Fitting a helical minibinder to a CUB domain

How does a binder cover exposed aromatic rings without stranding the charged groups beside them? A CUB domain-containing protein from Panagrolaimus poses this problem, offering tyrosines, a tryptophan and phenylalanines among acidic side chains. The structures and binding outcomes here all come from computation, not measurement.

The target sequence is: MFNGTSGSLTSPNYPSNYTSGDTQYYKFFAPKNHRLIITVWDFVTEVGYDWLQIYDGEFANTGTPLLDWSGNKSTLVPKILTTTTNAASLVWYTDFVKTYRGYNLTWVAENYFG

The starting binder is: NEEEEEEEEEFIEEMREIVREALKKLRKASTRAEKVKVLVDFLIEMMKLADKMGDESFKKLGIEKMRSAIRTFYKLFMFLLEEQ

Backbone model:
Amino acid sequence: MFNGTSGSLTSPNYPSNYTSGDTQYYKFFAPKNHRLIITVWDFVTEVGYDWLQIYDGEFANTGTPLLDWSGNKSTLVPKILTTTTNAASLVWYTDFVKTYRGYNLTWVAENYFG
Amino acid sequence: NEEEEEEEEEFIEEMREIVREALKKLRKASTRAEKVKVLVDFLIEMMKLADKMGDESFKKLGIEKMRSAIRTFYKLFMFLLEEQ
């Protein structure tokens, strides 16, 4: 769980290679009447096996994710995601072989709803 | 040796496929009962793979990787189950 107006998050060891056999689930909360602006600055994983999902709202696996990435996305960054509420959730999963540098993201809370 | 390397590669690829299929099913599961069924089916498939591998090969080539795969999947399962 992450609270506050801004922050950053990386895969383990970034910019060195992440760890195999890893699962992370994080929730992000902005203040009332704010939304979250999430910027993914870097993303490289093994395609099909190691992945990151970011959801609009507190609960993962609900509806279509804002981001569903696996593989080398270094030509698509920075990627900016915007929530429709004051919450986001993130799921990171790596399997038991082959690792790459992973991801680096930041987030900020933006007063939006008034 | 080459034979051991080929067995390890095949084991790894079969295990990766079992995990990938279980993850797809877990993402689609909407109830606690459906999620539990996914976990049970996943564990059954892993046990079938272990049996196929044989006791000696399983000990040498796969026990830690299979343990890691099961633990990692179980952690995600518990995260998603607790959202219910």
């Amino acid at each position: 769980m992450f609270n506050g107006t801004s922050g950053s998050l990386t895969s383990p060891n970034y910019p060195s290679n992440y760890t195999s056999g890893d699962t992370q689930y994080y929730k992000f909360f902005a203040p009332k009447n704010h939304r979250l602006i999430i910027t993914v600055w870097d993303f490289v994983t093994e395609v099909g096996y190691d992945w990151l999902q970011i959801y609009d709202g507190e609960f993962a696996n609900t509806g279509t994710p804002l981001l569903d990435w696996s593989g080398n996305k270094s030509t698509l960054v920075p990627k900016i995601l915007t929530t429709t509420t004051n919450a986001a959730s993130l799921v990171w999963y790596t399997d038991f072989v082959k690792t790459y540098r992973g991801y680096n993201l930041t987030w900020v809370a933006e007063n939006y709803f008034g | 040796n080459e034979e051991e390397e080929e067995e390890e590669e095949e084991f790894i690829e079969e295990m990766r496929e079992i995990v990938r299929e279980a993850l797809k099913k877990l993402r689609k599961a909407s109830t606690r009962a459906e999620k539990v069924k996914v976990l049970v089916d996943f564990l059954i498939e892993m046990m079938k793979l272990a049996d196929k591998m044989g006791d000696e090969s399983f000990k040498k080539l796969g026990i830690e990787k299979m343990r890691s795969a099961i633990r990692t999947f179980y952690k995600l399962f518990m995260f998603l189950l607790e959202e219910q």

The binder's first helix lies over target Y49, W51, Y93 and F96, while its third runs from target F96 past T23 to Y25. Each variant is built on, and compared with, the best design so far, called the incumbent. Substitutions are always in the binder.

Binder R16 forms salt bridges with target E46 and D95 and rests on Y49, F96 and V97. Binder F79 covers target T23, Q24 and Y25. Do R to K at position 16 and F to V at position 79 compromise predicted binding?

Prediction: Yes, severely. No reliable pose emerges, so contacts cannot tell us which substitution is responsible.

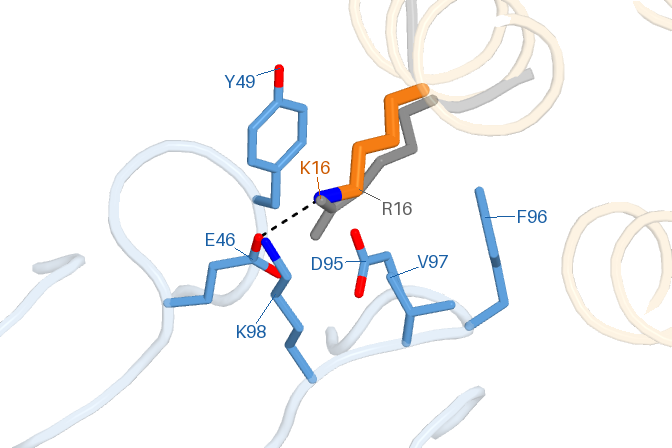
R to K at position 16 beside target E46, D95 and F96, with the old side chain gray, the new one orange and target residues blue. Here and below, any dashes link polar atoms that lie close in one sampled model; the discussion ignores those that don't recur across predictions.

Binder R20 hydrogen-bonds to target Y49, L23 lies against target W51 and Y93, and K48 makes no lasting contact. For tighter binding, is a variant with R to K at position 20, L to I at position 23 and K to E at position 48 worth synthesizing?

Prediction: Likely yes, and it becomes the incumbent. Binder K20 still leans on target Y49, whose hydrogen bond now comes from binder E17. Binder I23 keeps both aromatic partners, and E48 stays clear of the target. Isoleucine may fit the rings better, but the three share the credit.

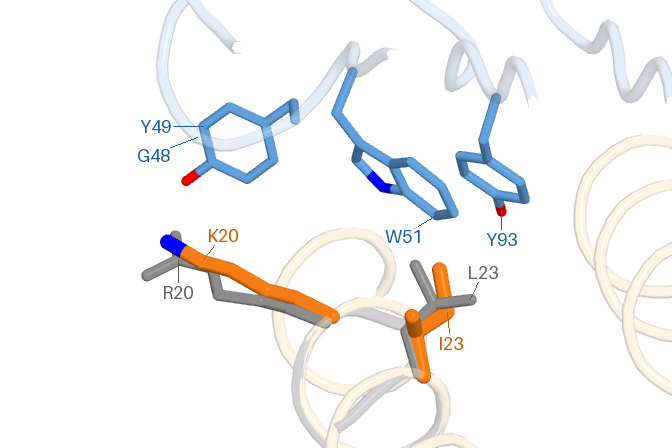
L to I at position 23 and R to K at position 20, with target G48, Y49, W51 and Y93.

Binder R27 rests on target W51 and has a backbone hydrogen bond with N61. Binder E83 bonds to target Y25, touches F59 and pairs with target K27. Would R to P at position 27 with E to M at position 83 tend to improve or spoil binding?

Prediction: They spoil it badly. Binder P27 only grazes target N61, and M83 finds no steady partner. Proline lacks the amide hydrogen a helix needs, so distortion may compound the lost contacts.

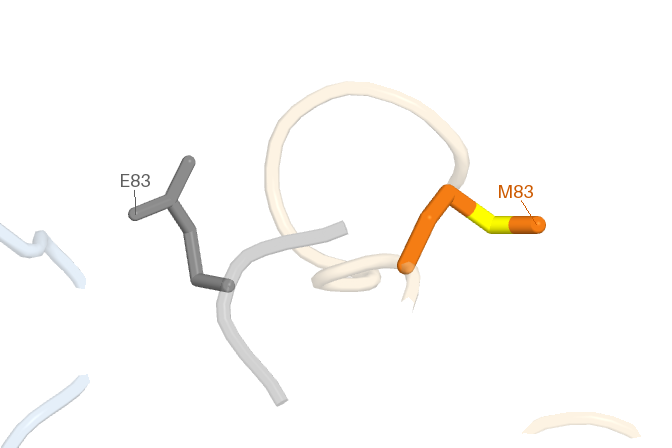
E to M at position 83, with the old binder laid onto the new pose and no target residue near enough to draw.

Binder L26 brushes target N61, and F79 spans target T23 to Y25. With L to K at position 26 and F to M at position 79, should we expect to keep, gain or lose binding?

Prediction: We likely lose some. Binder K26 remains peripheral, while M79 holds target T23 and Y25 but releases Q24. Hydrogen bonds to target N61 and G21 disappear as one to T23 returns, leaving the cause unclear.

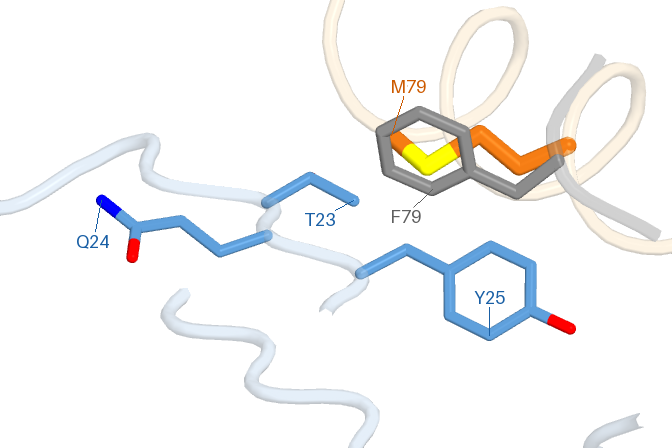
F to M at position 79, with target T23, Q24 and Y25.

Binder V19 touches target Y93, and L76 sits among target T23, W51 and Y93. What should V to I at position 19 with L to N at position 76 do to binding strength?

Prediction: Probably weaken it greatly. The complex has no dependable pose. Asparagine plausibly suits this aromatic patch poorly, since its amide gives up water on burial, though the extra bulk at 19 may contribute.

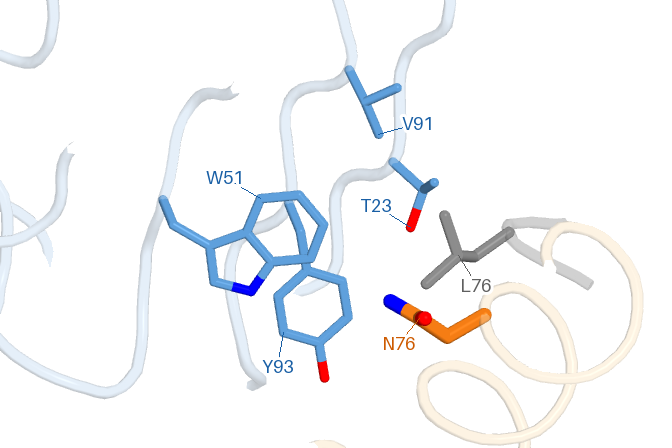
L to N at position 76, with target T23, W51, V91 and Y93.

Binder R16 bridges target E46 and D95, and A69 touches target F96. Will R to V at position 16 and A to L at position 69 let the binder engage more strongly?

Prediction: No, far less strongly. The binder cannot be placed with confidence. Short, uncharged valine cannot pair with either acid, which is a likely source of trouble.

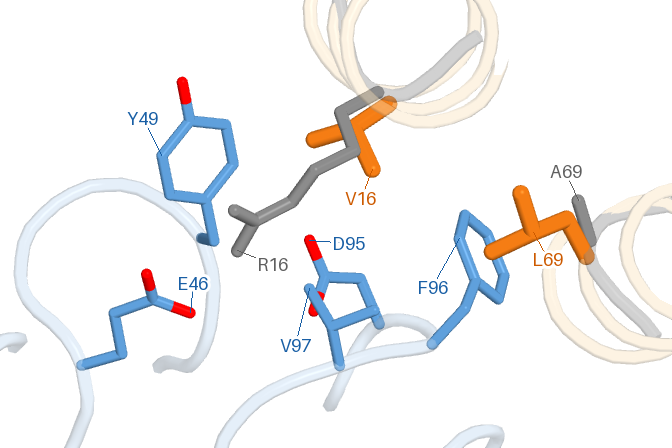
R to V at position 16 and A to L at position 69, laid onto the earlier pose beside target E46, D95 and F96.

Binder L76 meets target T23, W51 and Y93, and F79 meets target T23, Q24 and Y25. Is binding compromised by L to I at position 76 with F to L at position 79?

Prediction: Yes, it weakens. Binder I76 retains only target Y93, L79 touches target Y25 and V91, and binder I23 loses target W51. Branching nearer the backbone at 76 may leave the tryptophan less well covered.

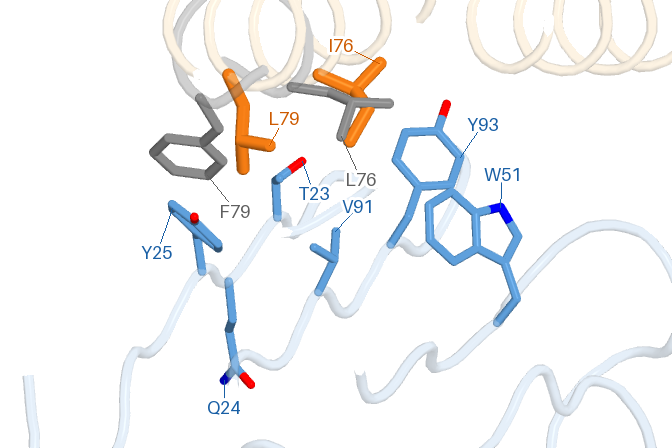
L to I at position 76 and F to L at position 79, with target T23, Y25, W51, V91 and Y93.

Binder I23 contacts target W51 and Y93, while E83 engages target Y25, K27 and F59. Would you make the variant with I to F at position 23 and E to D at position 83 for tighter binding?

Prediction: Better not, as it probably binds worse. Both new residues keep the old partners, but binder R27 loses target W51 and N61. The larger ring at 23 may displace this neighbor on the next helical turn.

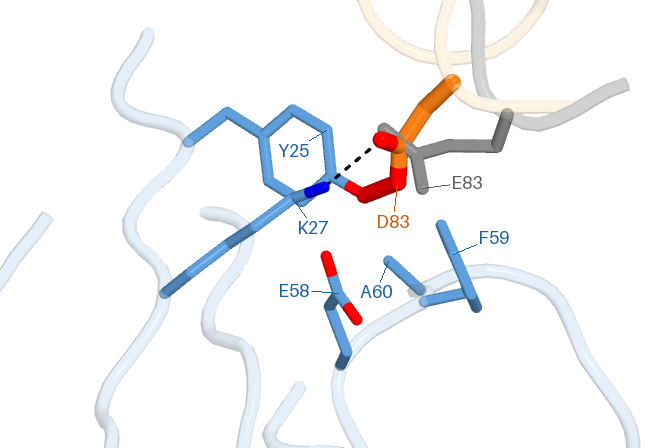
E to D at position 83, with target Y25, K27 and F59.

Binder A69 touches target F96, F79 covers target T23 to Y25, and L80 meets target N61. Do A to T at position 69, F to M at position 79 and L to F at position 80 help or harm binding?

Prediction: Together they harm it. Binder T69 and F80 keep the same partners, and M79 drops target Q24. Binder R27 trades its bond with target N61 for a salt bridge with D68. These small shifts offer no clear explanation.

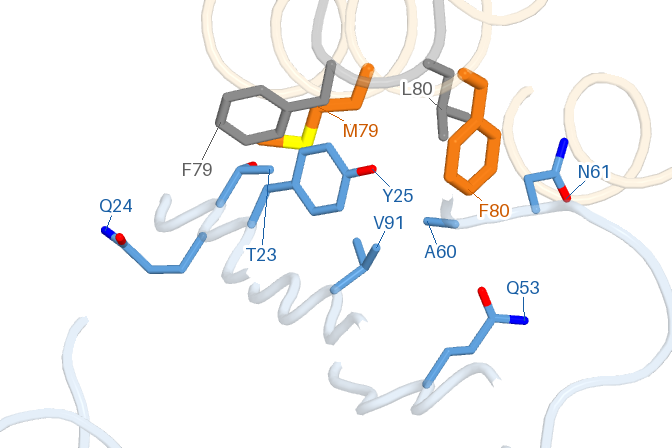
F to M at position 79 and L to F at position 80, with target T23, Q24, Y25 and N61.

Binder R16 pairs with target E46 and D95, R27 lies on target W51, and F79 lies on target Y25. Is binding kept, gained or lost with R to Q at position 16, R to A at position 27 and F to P at position 79?

Prediction: Much of it is lost. No credible pose forms. Removing the charge at 16 and putting proline into the third helix are both plausible causes.

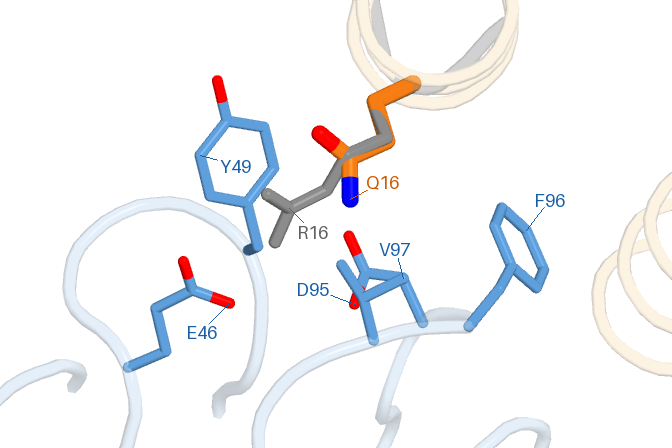
R to Q at position 16, laid onto the earlier pose beside target E46, Y49, D95 and F96.

In the incumbent, binder I12 just reaches target V97, and K65 just reaches target F96. What would you expect from I to R at position 12 with K to R at position 65?

Prediction: Probably weaker binding. Both arginines settle against target F96, and binder T72 switches a hydrogen bond from target G21 to Y93. Two positive charges around one ring may repel each other, outweighing the added contact.

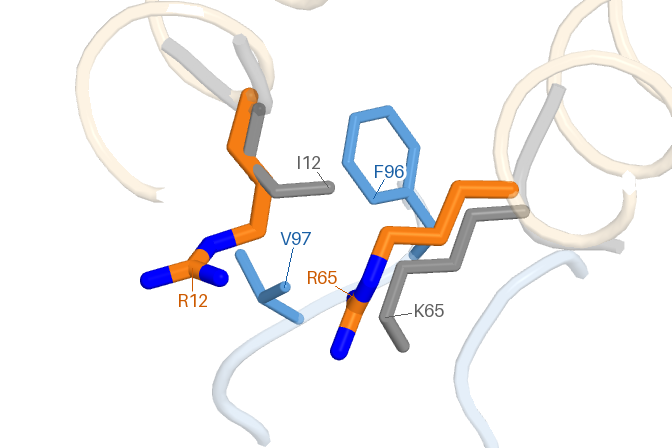
I to R at position 12 and K to R at position 65, with target F96 and V97.

Binder K65 and A69 border target F96, and F79 covers target T23 to Y25. Will K to R at position 65, A to L at position 69 and F to A at position 79 give a stronger hold?

Prediction: No, a weaker one. Binder R65 and L69 both contact target F96, with L69 also reaching D95, while A79 keeps only target Y25. Alanine may simply cover too little. Leucine at 69 permits a pose here, which points toward valine at 16 for the earlier collapse.

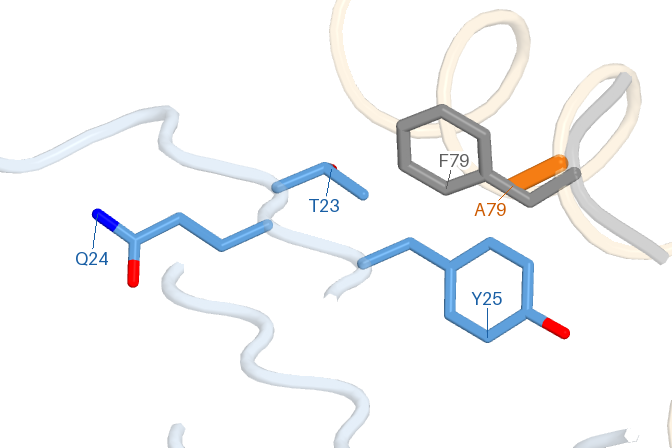
F to A at position 79, with target T23, Q24 and Y25.

Binder F79 lies across target T23 to Y25, and E83 engages target Y25, K27 and F59. Do F to V at position 79 and E to G at position 83 compromise binding?

Prediction: They strengthen it, giving a new incumbent. Binder V79 touches only target Y25, and G83 skims target F59, A60 and T62. Binder E82 takes over the salt bridge to target K27 and the contact with F59. Trimming both side chains may let the helix end settle differently. Valine at 79 fared badly alongside lysine at 16, so its company matters.

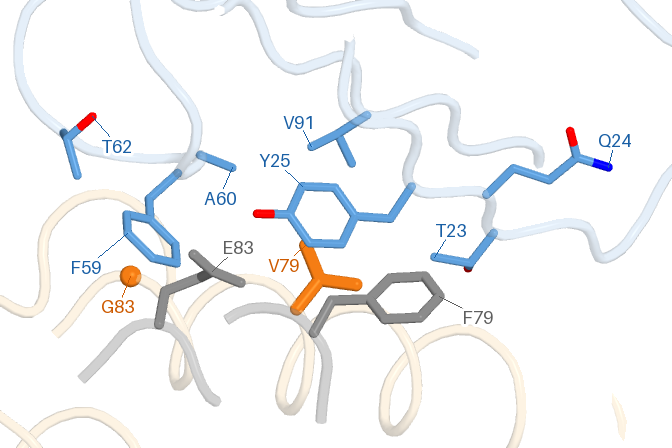
E to G at position 83 and F to V at position 79, with target Y25, F59, A60 and T62.

Binder E13 hardly reaches target Y49, and L80 rests on target N61. Is E to Q at position 13 with L to F at position 80 worth synthesizing for a tighter complex?

Prediction: Likely yes, and this variant takes over as incumbent. Binder Q13 hydrogen-bonds to target Y49, and F80 covers both target A60 and N61, although binder L76 lets go of Y93. A neutral amide may suit this acidic region. Phenylalanine at 80 appeared earlier in a losing variant, so it may need the room opened at 79 and 83.

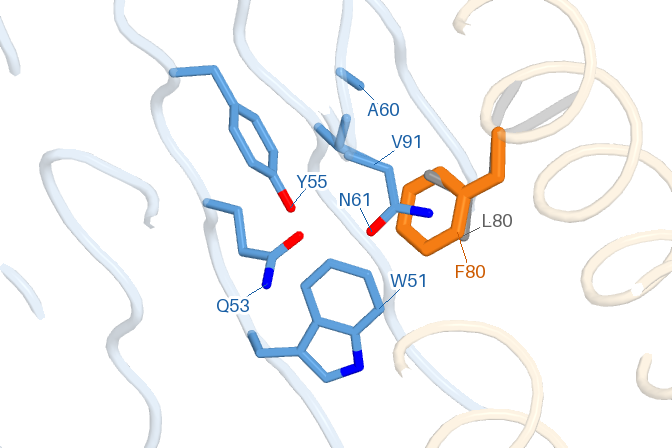
L to F at position 80, with target W51, A60, N61 and V91.

Binder D55 has no regular target partner, and K65 now lies against target F96 and V97. Would D to G at position 55 with K to L at position 65 improve or spoil binding?

Prediction: Seemingly neither, so the incumbent stays. Binder G55 makes no steady contact, L65 keeps target F96, and binder R27 slips off target W51. Position 65 apparently can serve with hydrocarbon alone.

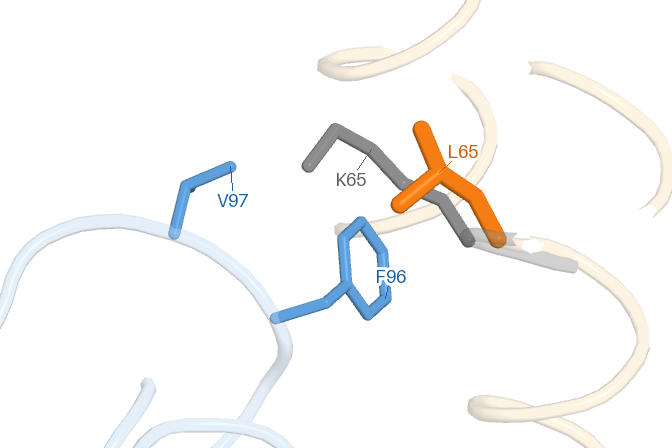
K to L at position 65, with target F96 and V97.

Binder R16 pairs with target E46 and D95, and I23 rests on target W51 and Y93. Do we keep, gain or lose binding with R to K at position 16 and I to N at position 23?

Prediction: We likely lose some. Binder K16 preserves both salt bridges, while N23 keeps target Y93 and hydrogen-bonds to W51 instead of covering it. That bond may not repay burying an amide, and lysine lacks arginine's flat, multiply bonding head.

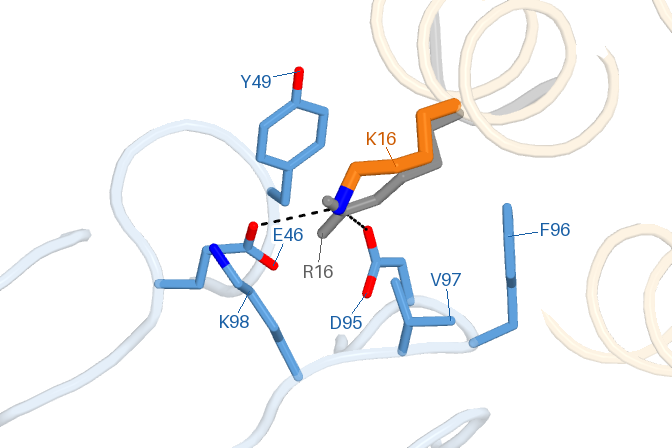
R to K at position 16, with target E46, Y49, D95 and F96.

Starting from those same contacts, binder R16 with the two target acids and I23 with the two rings, what might R to Q at position 16 and I to M at position 23 do to binding?

Prediction: Probably weaken it sharply. Binder M23 keeps both rings, but Q16 replaces two salt bridges with a hydrogen bond to target D95. Binder Q13 and E17 also lose their bonds to target Y49. The missing charge is the likeliest cause, since it seems to anchor this whole stretch.

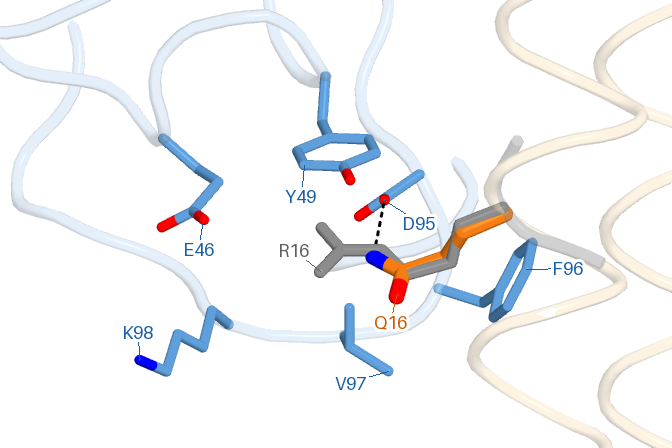
R to Q at position 16, with target E46, Y49, D95 and F96.

Binder E17 hydrogen-bonds to target Y49, while R27 touches target W51 and now pairs with D68. Will E to R at position 17 and R to E at position 27 make the binder engage more strongly?

Prediction: No, about as strongly, and the incumbent remains. Binder R17 has no stable contact, Q13 loses its bond to target Y49, and E27 bonds to target Q53. These polar contacts appear negotiable.

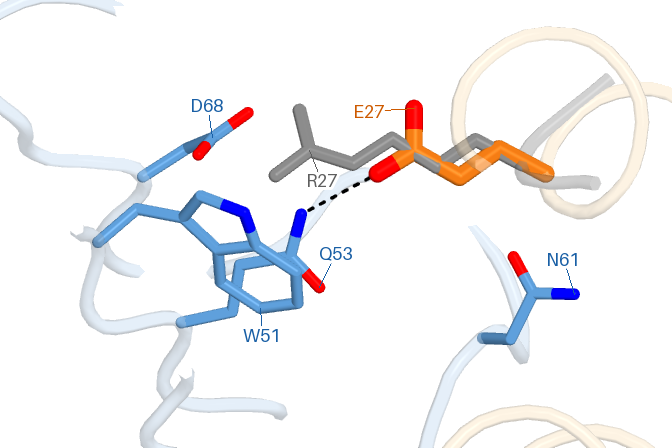
R to E at position 27, with target W51, Q53, N61 and D68.

The best design is that incumbent, carrying Q13, K20, I23, E48, V79, F80 and G83. It has a confidently modelled interface and is predicted to bind far better than the starting binder.

Its sequence is: NEEEEEEEEEFIQEMREIVKEAIKKLRKASTRAEKVKVLVDFLIEMMELADKMGDESFKKLGIEKMRSAIRTFYKLFMVFLEGQ

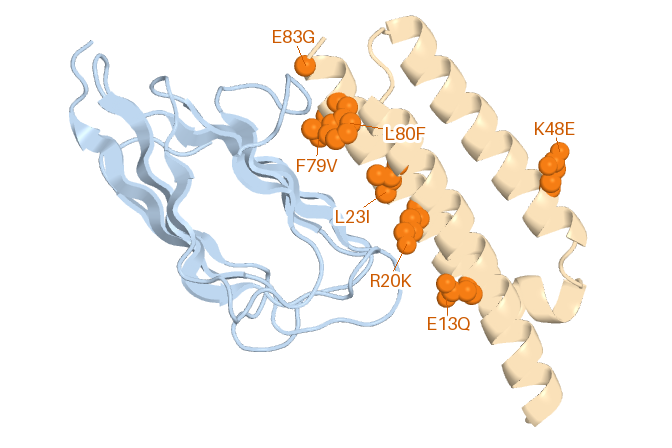
The final complex, with the target pale blue, the binder pale orange and side chains that differ from the start as orange spheres.

What does this target want? The predictions favor arginine at binder position 16, reaching target E46 and D95 while lying against Y49 and F96. Every variant replacing it falls behind, though none changes it alone. They also favor aliphatic cover near target W51 and Y93, from isoleucine at 23 and leucine at 76, with binder I12, M15 and A69 around target F96. At the end of the third helix, the preferred combination is valine at 79 against target Y25, phenylalanine at 80 over target A60 and N61, and glycine at 83.

Binder positions 17, 27 and 65 look more tolerant, and hydrogen bonds to target Y49 appear dispensable. The predictions argue against losing the charge at 16, placing asparagine at 23 or 76, crowding target F96 with extra arginines, and putting proline in either contacting helix.